A phenylalanine, one residue from the end of its chain, lies amid lysine and arginine side chains on a GOLD domain-containing protein from Clostridium. This protein is the target, and the binder is a nanobody of 120 residues. Every structure and every change in binding described here comes from computer prediction, with no laboratory measurement.

Target sequence: MRGKSLIILFMGILLSLSGCSKDNNEKMNQGNTINYEAKVESKENLPTSVDLSEFNITKSEDEISGVMFMPRDTRDSWELRFEKFRGTHTMSKLKLDKEQSVKLQYSSKIESGKLVFLILDKGGNILKFVEGSKEEIVELTAPEVGEYTLKVVGDEATGGEVVVKFK

Starting nanobody sequence: QVQLQESGGGSVQAGGSLRLSCVASGSNLDIIISDWYRQAPGKQRELVAGILSGGTTDYGDFVKGRFTISRDNAKNTVYLQMDSLKPEDTAVYYCAALVYTSEREYDFYWGHGTQVTVSS

The two are predicted to dock like this:
Amino acid sequence: MRGKSLIILFMGILLSLSGCSKDNNEKMNQGNTINYEAKVESKENLPTSVDLSEFNITKSEDEISGVMFMPRDTRDSWELRFEKFRGTHTMSKLKLDKEQSVKLQYSSKIESGKLVFLILDKGGNILKFVEGSKEEIVELTAPEVGEYTLKVVGDEATGGEVVVKFK
Amino acid sequence: QVQLQESGGGSVQAGGSLRLSCVASGSNLDIIISDWYRQAPGKQRELVAGILSGGTTDYGDFVKGRFTISRDNAKNTVYLQMDSLKPEDTAVYYCAALVYTSEREYDFYWGHGTQVTVSS
């Protein structure tokens, strides 16, 4: 039995992290559109503005502090809308064989805060990531047979919409 | 559990045509993606063509308009029409399917393969 459409609303304020608005990200982004995505390492070393050590990205269950957090799924797409989002949300799990490829159309926008989309392997290694508001095609060729998890992490993200679908 | 069975392979001279079929059977036929892959001796398996449940198709760059993937949902069958065949198309062709199993969960299956041989 799988009850997956669970939305958890939290009353408390978690943190205030609004100090780092002037950003080295703009400098890093100007030079090369692929530099930040070419490096795939363990979760702590990614060039992302989200501090992933503050989140339990390997846990399957959602851990959400949010306002109007509204996931909506179909057989071939996963949508998420929110007014506020802090935490983790599992979009999908794909059990793939070695060498199988899938393409995903990813689109997201947020008004403020931070958001990252992750593809994790079974061991919790980050194979792909997309940060911030973006539209792109994400391709995964499975290096090993196993379960791959599509996940979003929000850090005080506001006014957001995420859509992921098979292409 | 899903089983995939290819047919239609064989030998043909360069410039010829073949039509491959892949029939899906089993307890869960909620297929999201149907693909054809191929593997030539000594090479890695590579995607030839794919079709989504909604009908959108994609092809490997080497196809260059020579192959067409299509589907008959009533028969749970996916086809690969291969025209203008070249000796480098010689390979074992595999069908594959990504199947929706439960909320946000998907499983992948391979067929057994069918040999295509294109002679000069």

Residues are numbered sequentially along each chain, without an antibody numbering scheme. The phenylalanine is target F166, and the nanobody surrounds it with I32 and I33 from CDR1, L52 from CDR2, and L98 and Y106 from CDR3. CDR3 also runs alongside a target strand, forming backbone hydrogen bonds with its K93 and K95. Nearby, binder D30, D58 and R104 make salt bridges with target R75, K103 and D73, respectively. Each mutant is built on the working design, the best so far, and compared with it.

The first mutant is I32M+Y106W. Binder I32 packs against target R75 and F166. Binder Y106 contacts target R75, W78, L94 and F166, and forms hydrogen bonds with W78 and the R75 backbone. The mutant is expected to be a much weaker binder, and no reliable model of the complex emerges. Tryptophan may be too bulky for the tyrosine's place, or flexible methionine may fit less snugly than isoleucine, but the two effects cannot be separated.

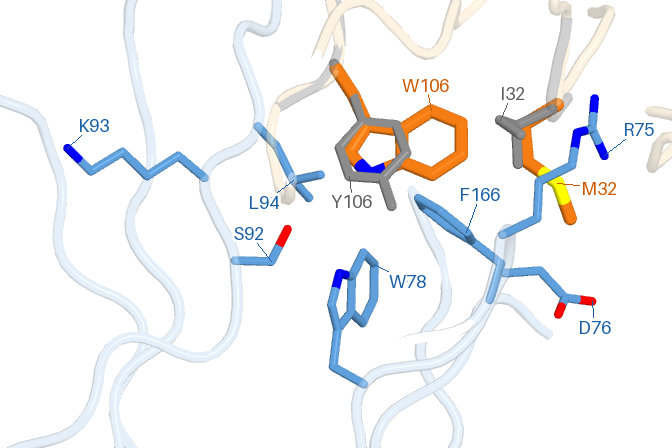
Y106W and I32M near target R75, W78, L94 and F166, with old side chains in gray, new ones in orange and target residues in blue. In every panel, a dashed line is a polar contact in that particular model; the text goes by what most predictions agree on, which may be fewer bonds.

A96S+E103P alters two CDR3 positions. Binder A96 has no consistent contact with the target, while E103 sits close to a like charge, target D73. This mutant is expected to be a stronger binder, and it becomes the working design. The new S96 grazes target Q100, and P103 makes no lasting contact. Elsewhere, binder D107 gains a salt bridge with target K95, and R104 stops packing on target W78. Relief of charge repulsion is a plausible reason, and proline may also stiffen the loop, although neither change is tested alone.

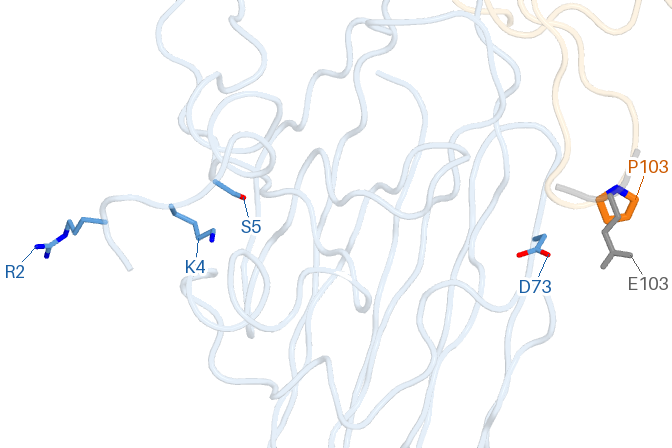
E103P, with target D73, R2, K4 and S5.

In I31D+Y59S, the CDR1 isoleucine being replaced only brushes target R75, and the CDR2 tyrosine has no regular contact. The prediction is a much weaker binder, with no dependable pose. Such sparse contacts do not explain the loss. Either residue might support the shape of the nanobody's own loops.

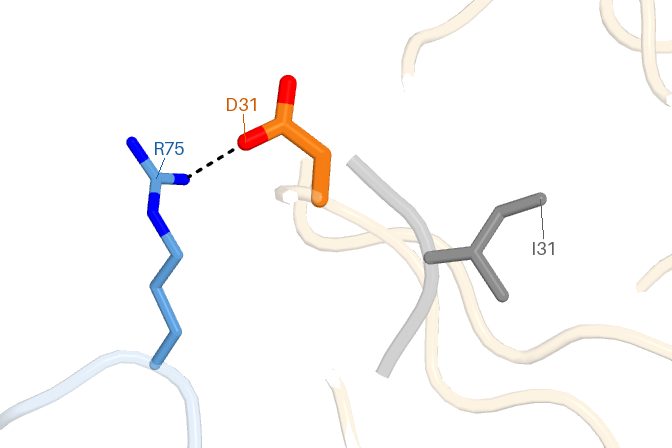
I31D beside target R75.

S96I+D107N replaces the serine at the edge of target Q100 and the aspartate that packs and pairs with target K95. A much weaker binder is expected, and its position on the target is uncertain. Asparagine cannot form the salt bridge, and branched isoleucine may crowd the base of CDR3. Either could be responsible.

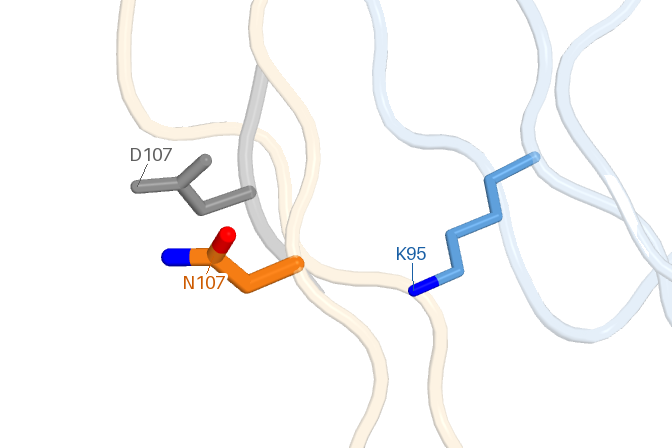
D107N beside target K95.

Y100F removes the hydroxyl from a CDR3 tyrosine that rests against target R75. Predicted binding is essentially unchanged, so the working design keeps its tyrosine. F100 still packs on R75, suggesting that the hydroxyl adds little. The backbone hydrogen bonds from binder R104 and Y106 to target K93 disappear, as does the one from R104 to target S92, without evident cost.

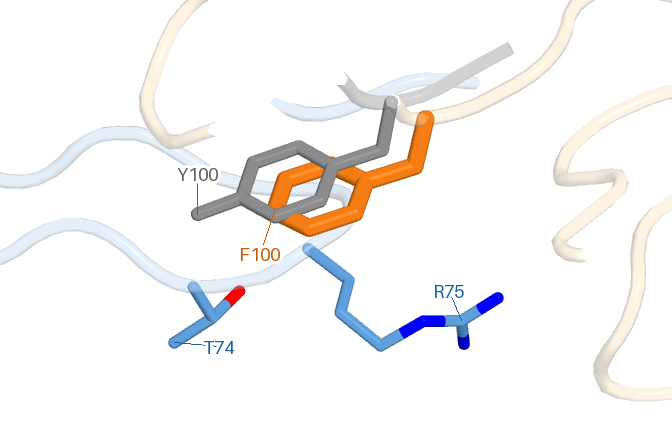
Y100F, with target T74 and R75.

Y106Q puts glutamine in place of the ring that lies among target R75, W78, L94 and F166. This mutant is expected to be a much weaker binder and cannot be placed with confidence. Glutamine can form hydrogen bonds, but it lacks a broad, flat face, which this largely hydrophobic patch probably requires.

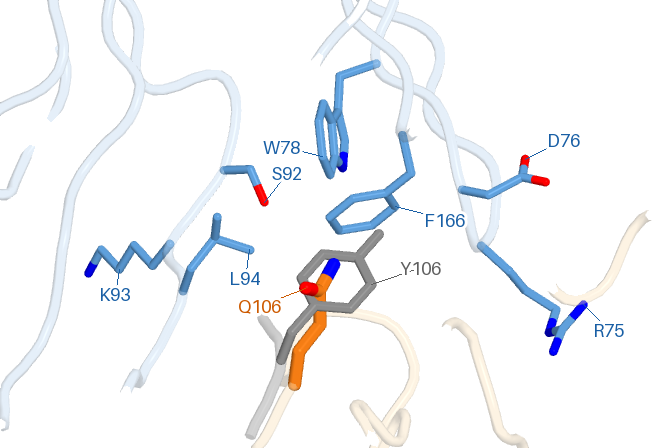
Y106Q laid onto the earlier design's pose, among target R75, W78, L94 and F166.

L98V shortens a CDR3 side chain that packs on target F166. Here the expectation is a much weaker binder. V98 hardly reaches the phenylalanine, and binder Y106 loses its backbone hydrogen bond with target K93. Since Y100F loses that same bond harmlessly, poorer packing is the likelier cause. Valine is hydrophobic too, but it branches closer to the backbone and has less reach than leucine.

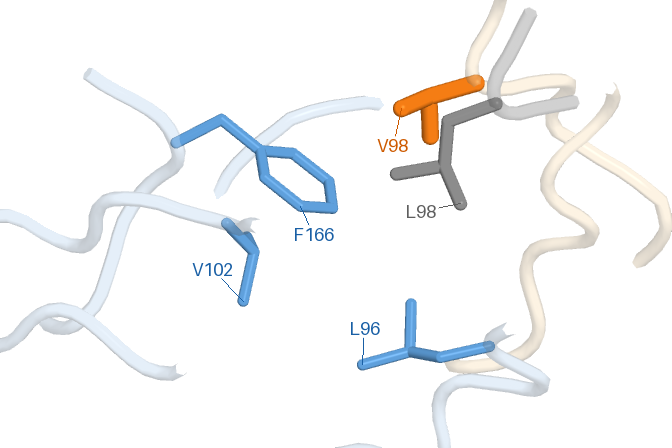
L98V, with target L96, V102 and F166.

L98D+Y106N changes both of the CDR3 residues that contact target F166. The pair is expected to give a much weaker binder, for which no convincing pose is found. Aspartate and asparagine are short and polar, and burying them against hydrocarbon would strip away water with little in return. This fits the single changes at both positions, though each one's share is unknown.

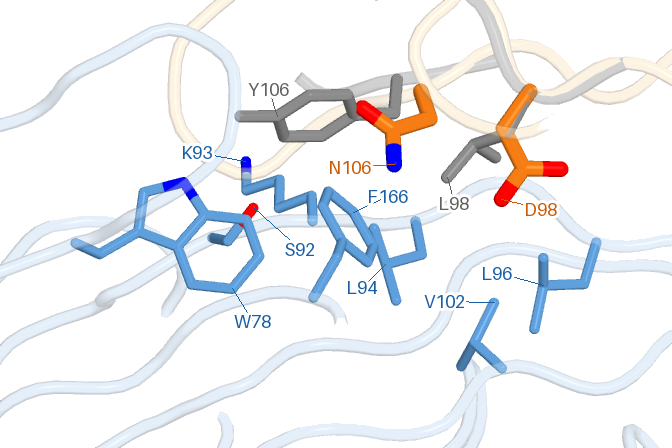
Y106N and L98D laid onto the earlier design's pose, near target W78, L94, L96, V102 and F166.

L52F enlarges the CDR2 leucine that lies against target F166 and K167. The result is predicted to be a much weaker binder. F52 keeps both contacts and also reaches target D76, while binder Y106 and F108 lose backbone hydrogen bonds with target K93 and K95, respectively. The larger ring may nudge the nanobody out of its preferred seating. An added contact does not necessarily mean a better fit.

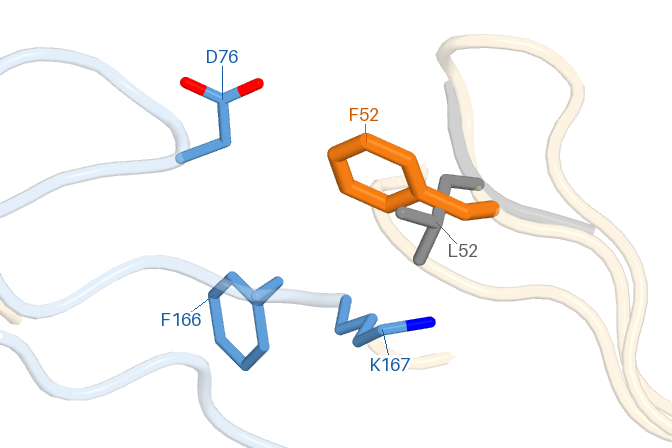
L52F, with target D76, F166 and K167.

I31E places a glutamate where isoleucine lightly touches target R75. It is expected to be a much weaker binder, and the modelled complex is unreliable. An acid beside an arginine might seem favorable, yet both mutants with an acid at this position fare badly. The contacts offer no explanation, though isoleucine may help hold CDR1 in shape.

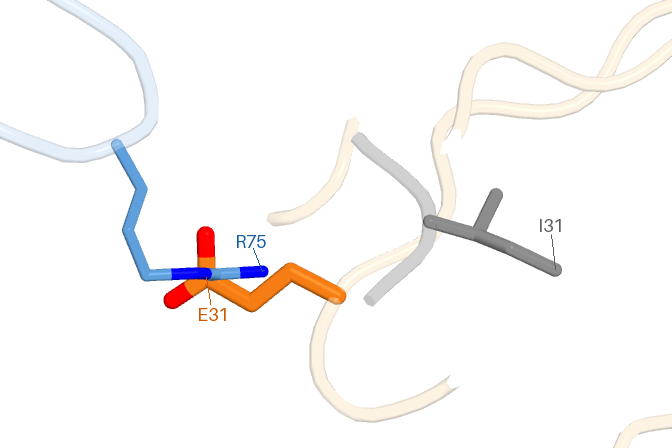
I31E laid onto the earlier design's pose, beside target R75.

R104P+F108Q alters two residues along the paired stretch of CDR3. Binder R104 forms a salt bridge with target D73, packs on M91 and S92, and makes hydrogen bonds to the T90, S92 and K93 region. Binder F108 packs on target L96 and Q100, and its backbone pairs with K95. This combination is expected to be a much weaker binder, with no trustworthy pose. Proline has neither arginine's charge nor a backbone NH for strand pairing, and glutamine gives up the aromatic surface. Both losses could matter.

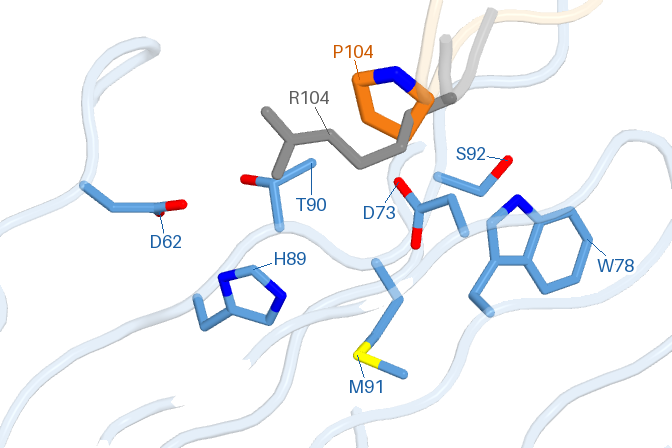
R104P, with target D73, W78, H89, T90, M91 and S92.

I32N makes a polar residue of the CDR1 isoleucine that contacts target R75 and F166. A much weaker binder is predicted. N32 nevertheless touches both residues and adds hydrogen bonds to R75 and its backbone, while framework R45 gains a backbone hydrogen bond to target E99. The new bonds probably just replace bonds to water, failing to repay the loss of isoleucine's close hydrophobic fit.

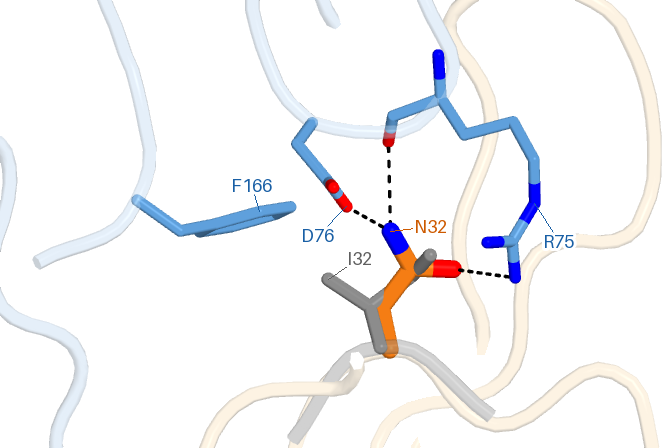
I32N, with target R75, D76 and F166.

L52F+Y100E combines changes to the leucine on target F166 and K167 and the tyrosine on target R75. The mutant is expected to be a weaker binder. F52 packs on target D76 and F166, and E100 makes only glancing contact with R75, without a salt bridge. Binder R45 gains a salt bridge with target D97, while D107 loses its own with target K95. The decline is smaller than for L52F alone, so replacing Y100 may offset some of the harm.

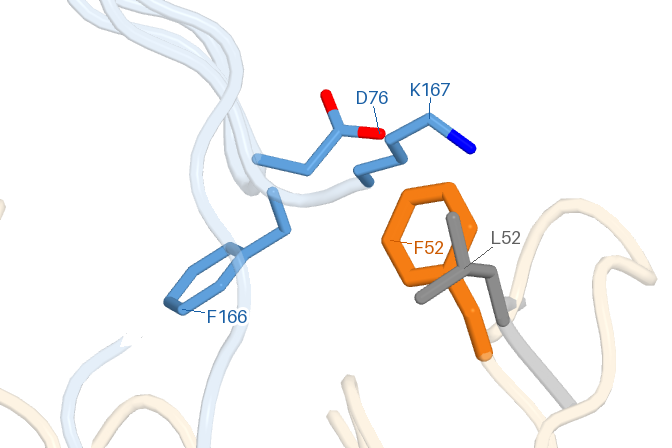
L52F as modelled in the double mutant, with target D76, F166 and K167.

Y106F removes only the hydroxyl from the tyrosine that forms hydrogen bonds with target W78 and the R75 backbone. This too is expected to be a weaker binder, though less severely so than Y106Q. F106 still packs on target R75, W78, L94 and F166, but the tyrosine's hydrogen bonds are gone. The ring apparently supplies much of this position's value, with the hydroxyl helping to fix it in place.

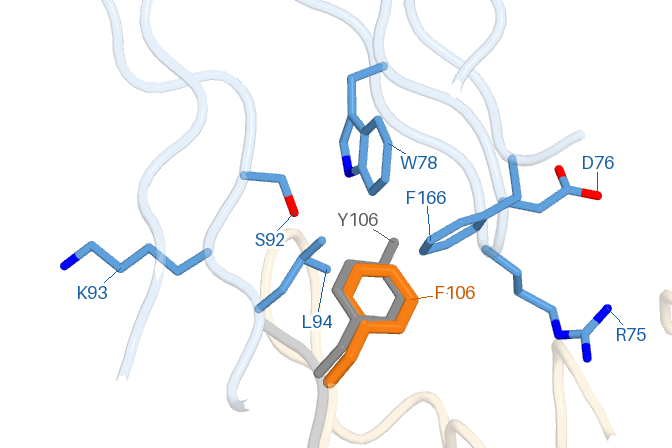
Y106F among target R75, W78, L94 and F166.

L52D+D58A changes two CDR2 residues, the leucine against target F166 and K167 and the aspartate paired with target K103. The mutant is expected to be a much weaker binder. D52 leaves F166 and scarcely touches K167, and A58 has no stable contact. Binder F108 also shifts from target L96 to D97. Hydrophobic packing and a salt bridge vanish together, so the loss cannot be assigned to either alone.

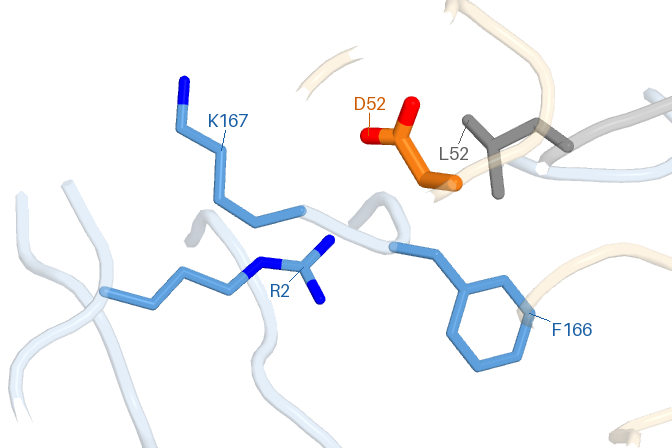
L52D, with target F166, K167 and R2.

Y100L exchanges the tyrosine on target R75 for a smaller, aliphatic residue. It is expected to be a much stronger binder and becomes the working design. L100 still packs on R75. Binder R45 gains a salt bridge with target D97, R104 returns to target W78, and E105 packs on target K93. Meanwhile, binder Y106 stops packing on R75, and D107 and F108 lose their salt bridge and backbone hydrogen bond, respectively, with target K95. The contacts alone do not explain so large a gain. Shedding the ring may let CDR3 settle better, which would fit both the neutral Y100F and the partial recovery with Y100E.

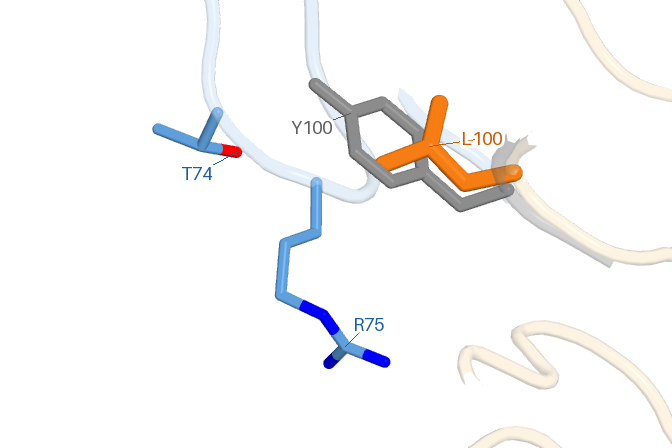
Y100L, with target T74 and R75.

The best design overall carries A96S+Y100L+E103P. It is expected to be a much stronger binder than the starting nanobody, and its interface is predicted with confidence.

Final nanobody sequence: QVQLQESGGGSVQAGGSLRLSCVASGSNLDIIISDWYRQAPGKQRELVAGILSGGTTDYGDFVKGRFTISRDNAKNTVYLQMDSLKPEDTAVYYCSALVLTSPREYDFYWGHGTQVTVSS

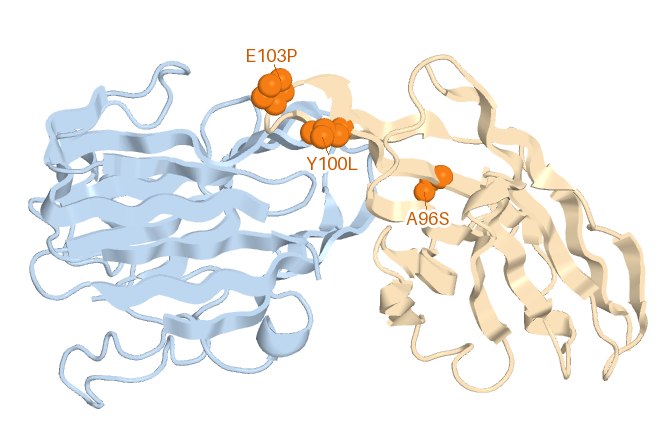
The whole final complex, with the target in pale blue, the binder in pale orange and the side chains that differ from the start as orange spheres.

The predictions favor a closely fitted hydrophobic collar around target F166, with isoleucine at binder position 32 and leucine at 52 and 98. Position 106 is best served by tyrosine, whose ring meets target W78, L94 and F166 while also offering a hydroxyl for hydrogen bonding. At position 100, leucine is preferred to an aromatic ring against target R75.

Around this core, the favored design keeps CDR3 paired with the target strand and binder F108 against target L96 and Q100. It retains salt bridges from binder D30, D58 and R104 to target R75, K103 and D73, and adds others from R45 to target D97 and E99, although their individual worth is untested. Serine at 96 and proline at 103 are favored as a pair, possibly because an acid near target D73 is removed. The predictions argue against an acid at binder position 31, and against making the residues around target F166 polar, shortening L98 or enlarging L52.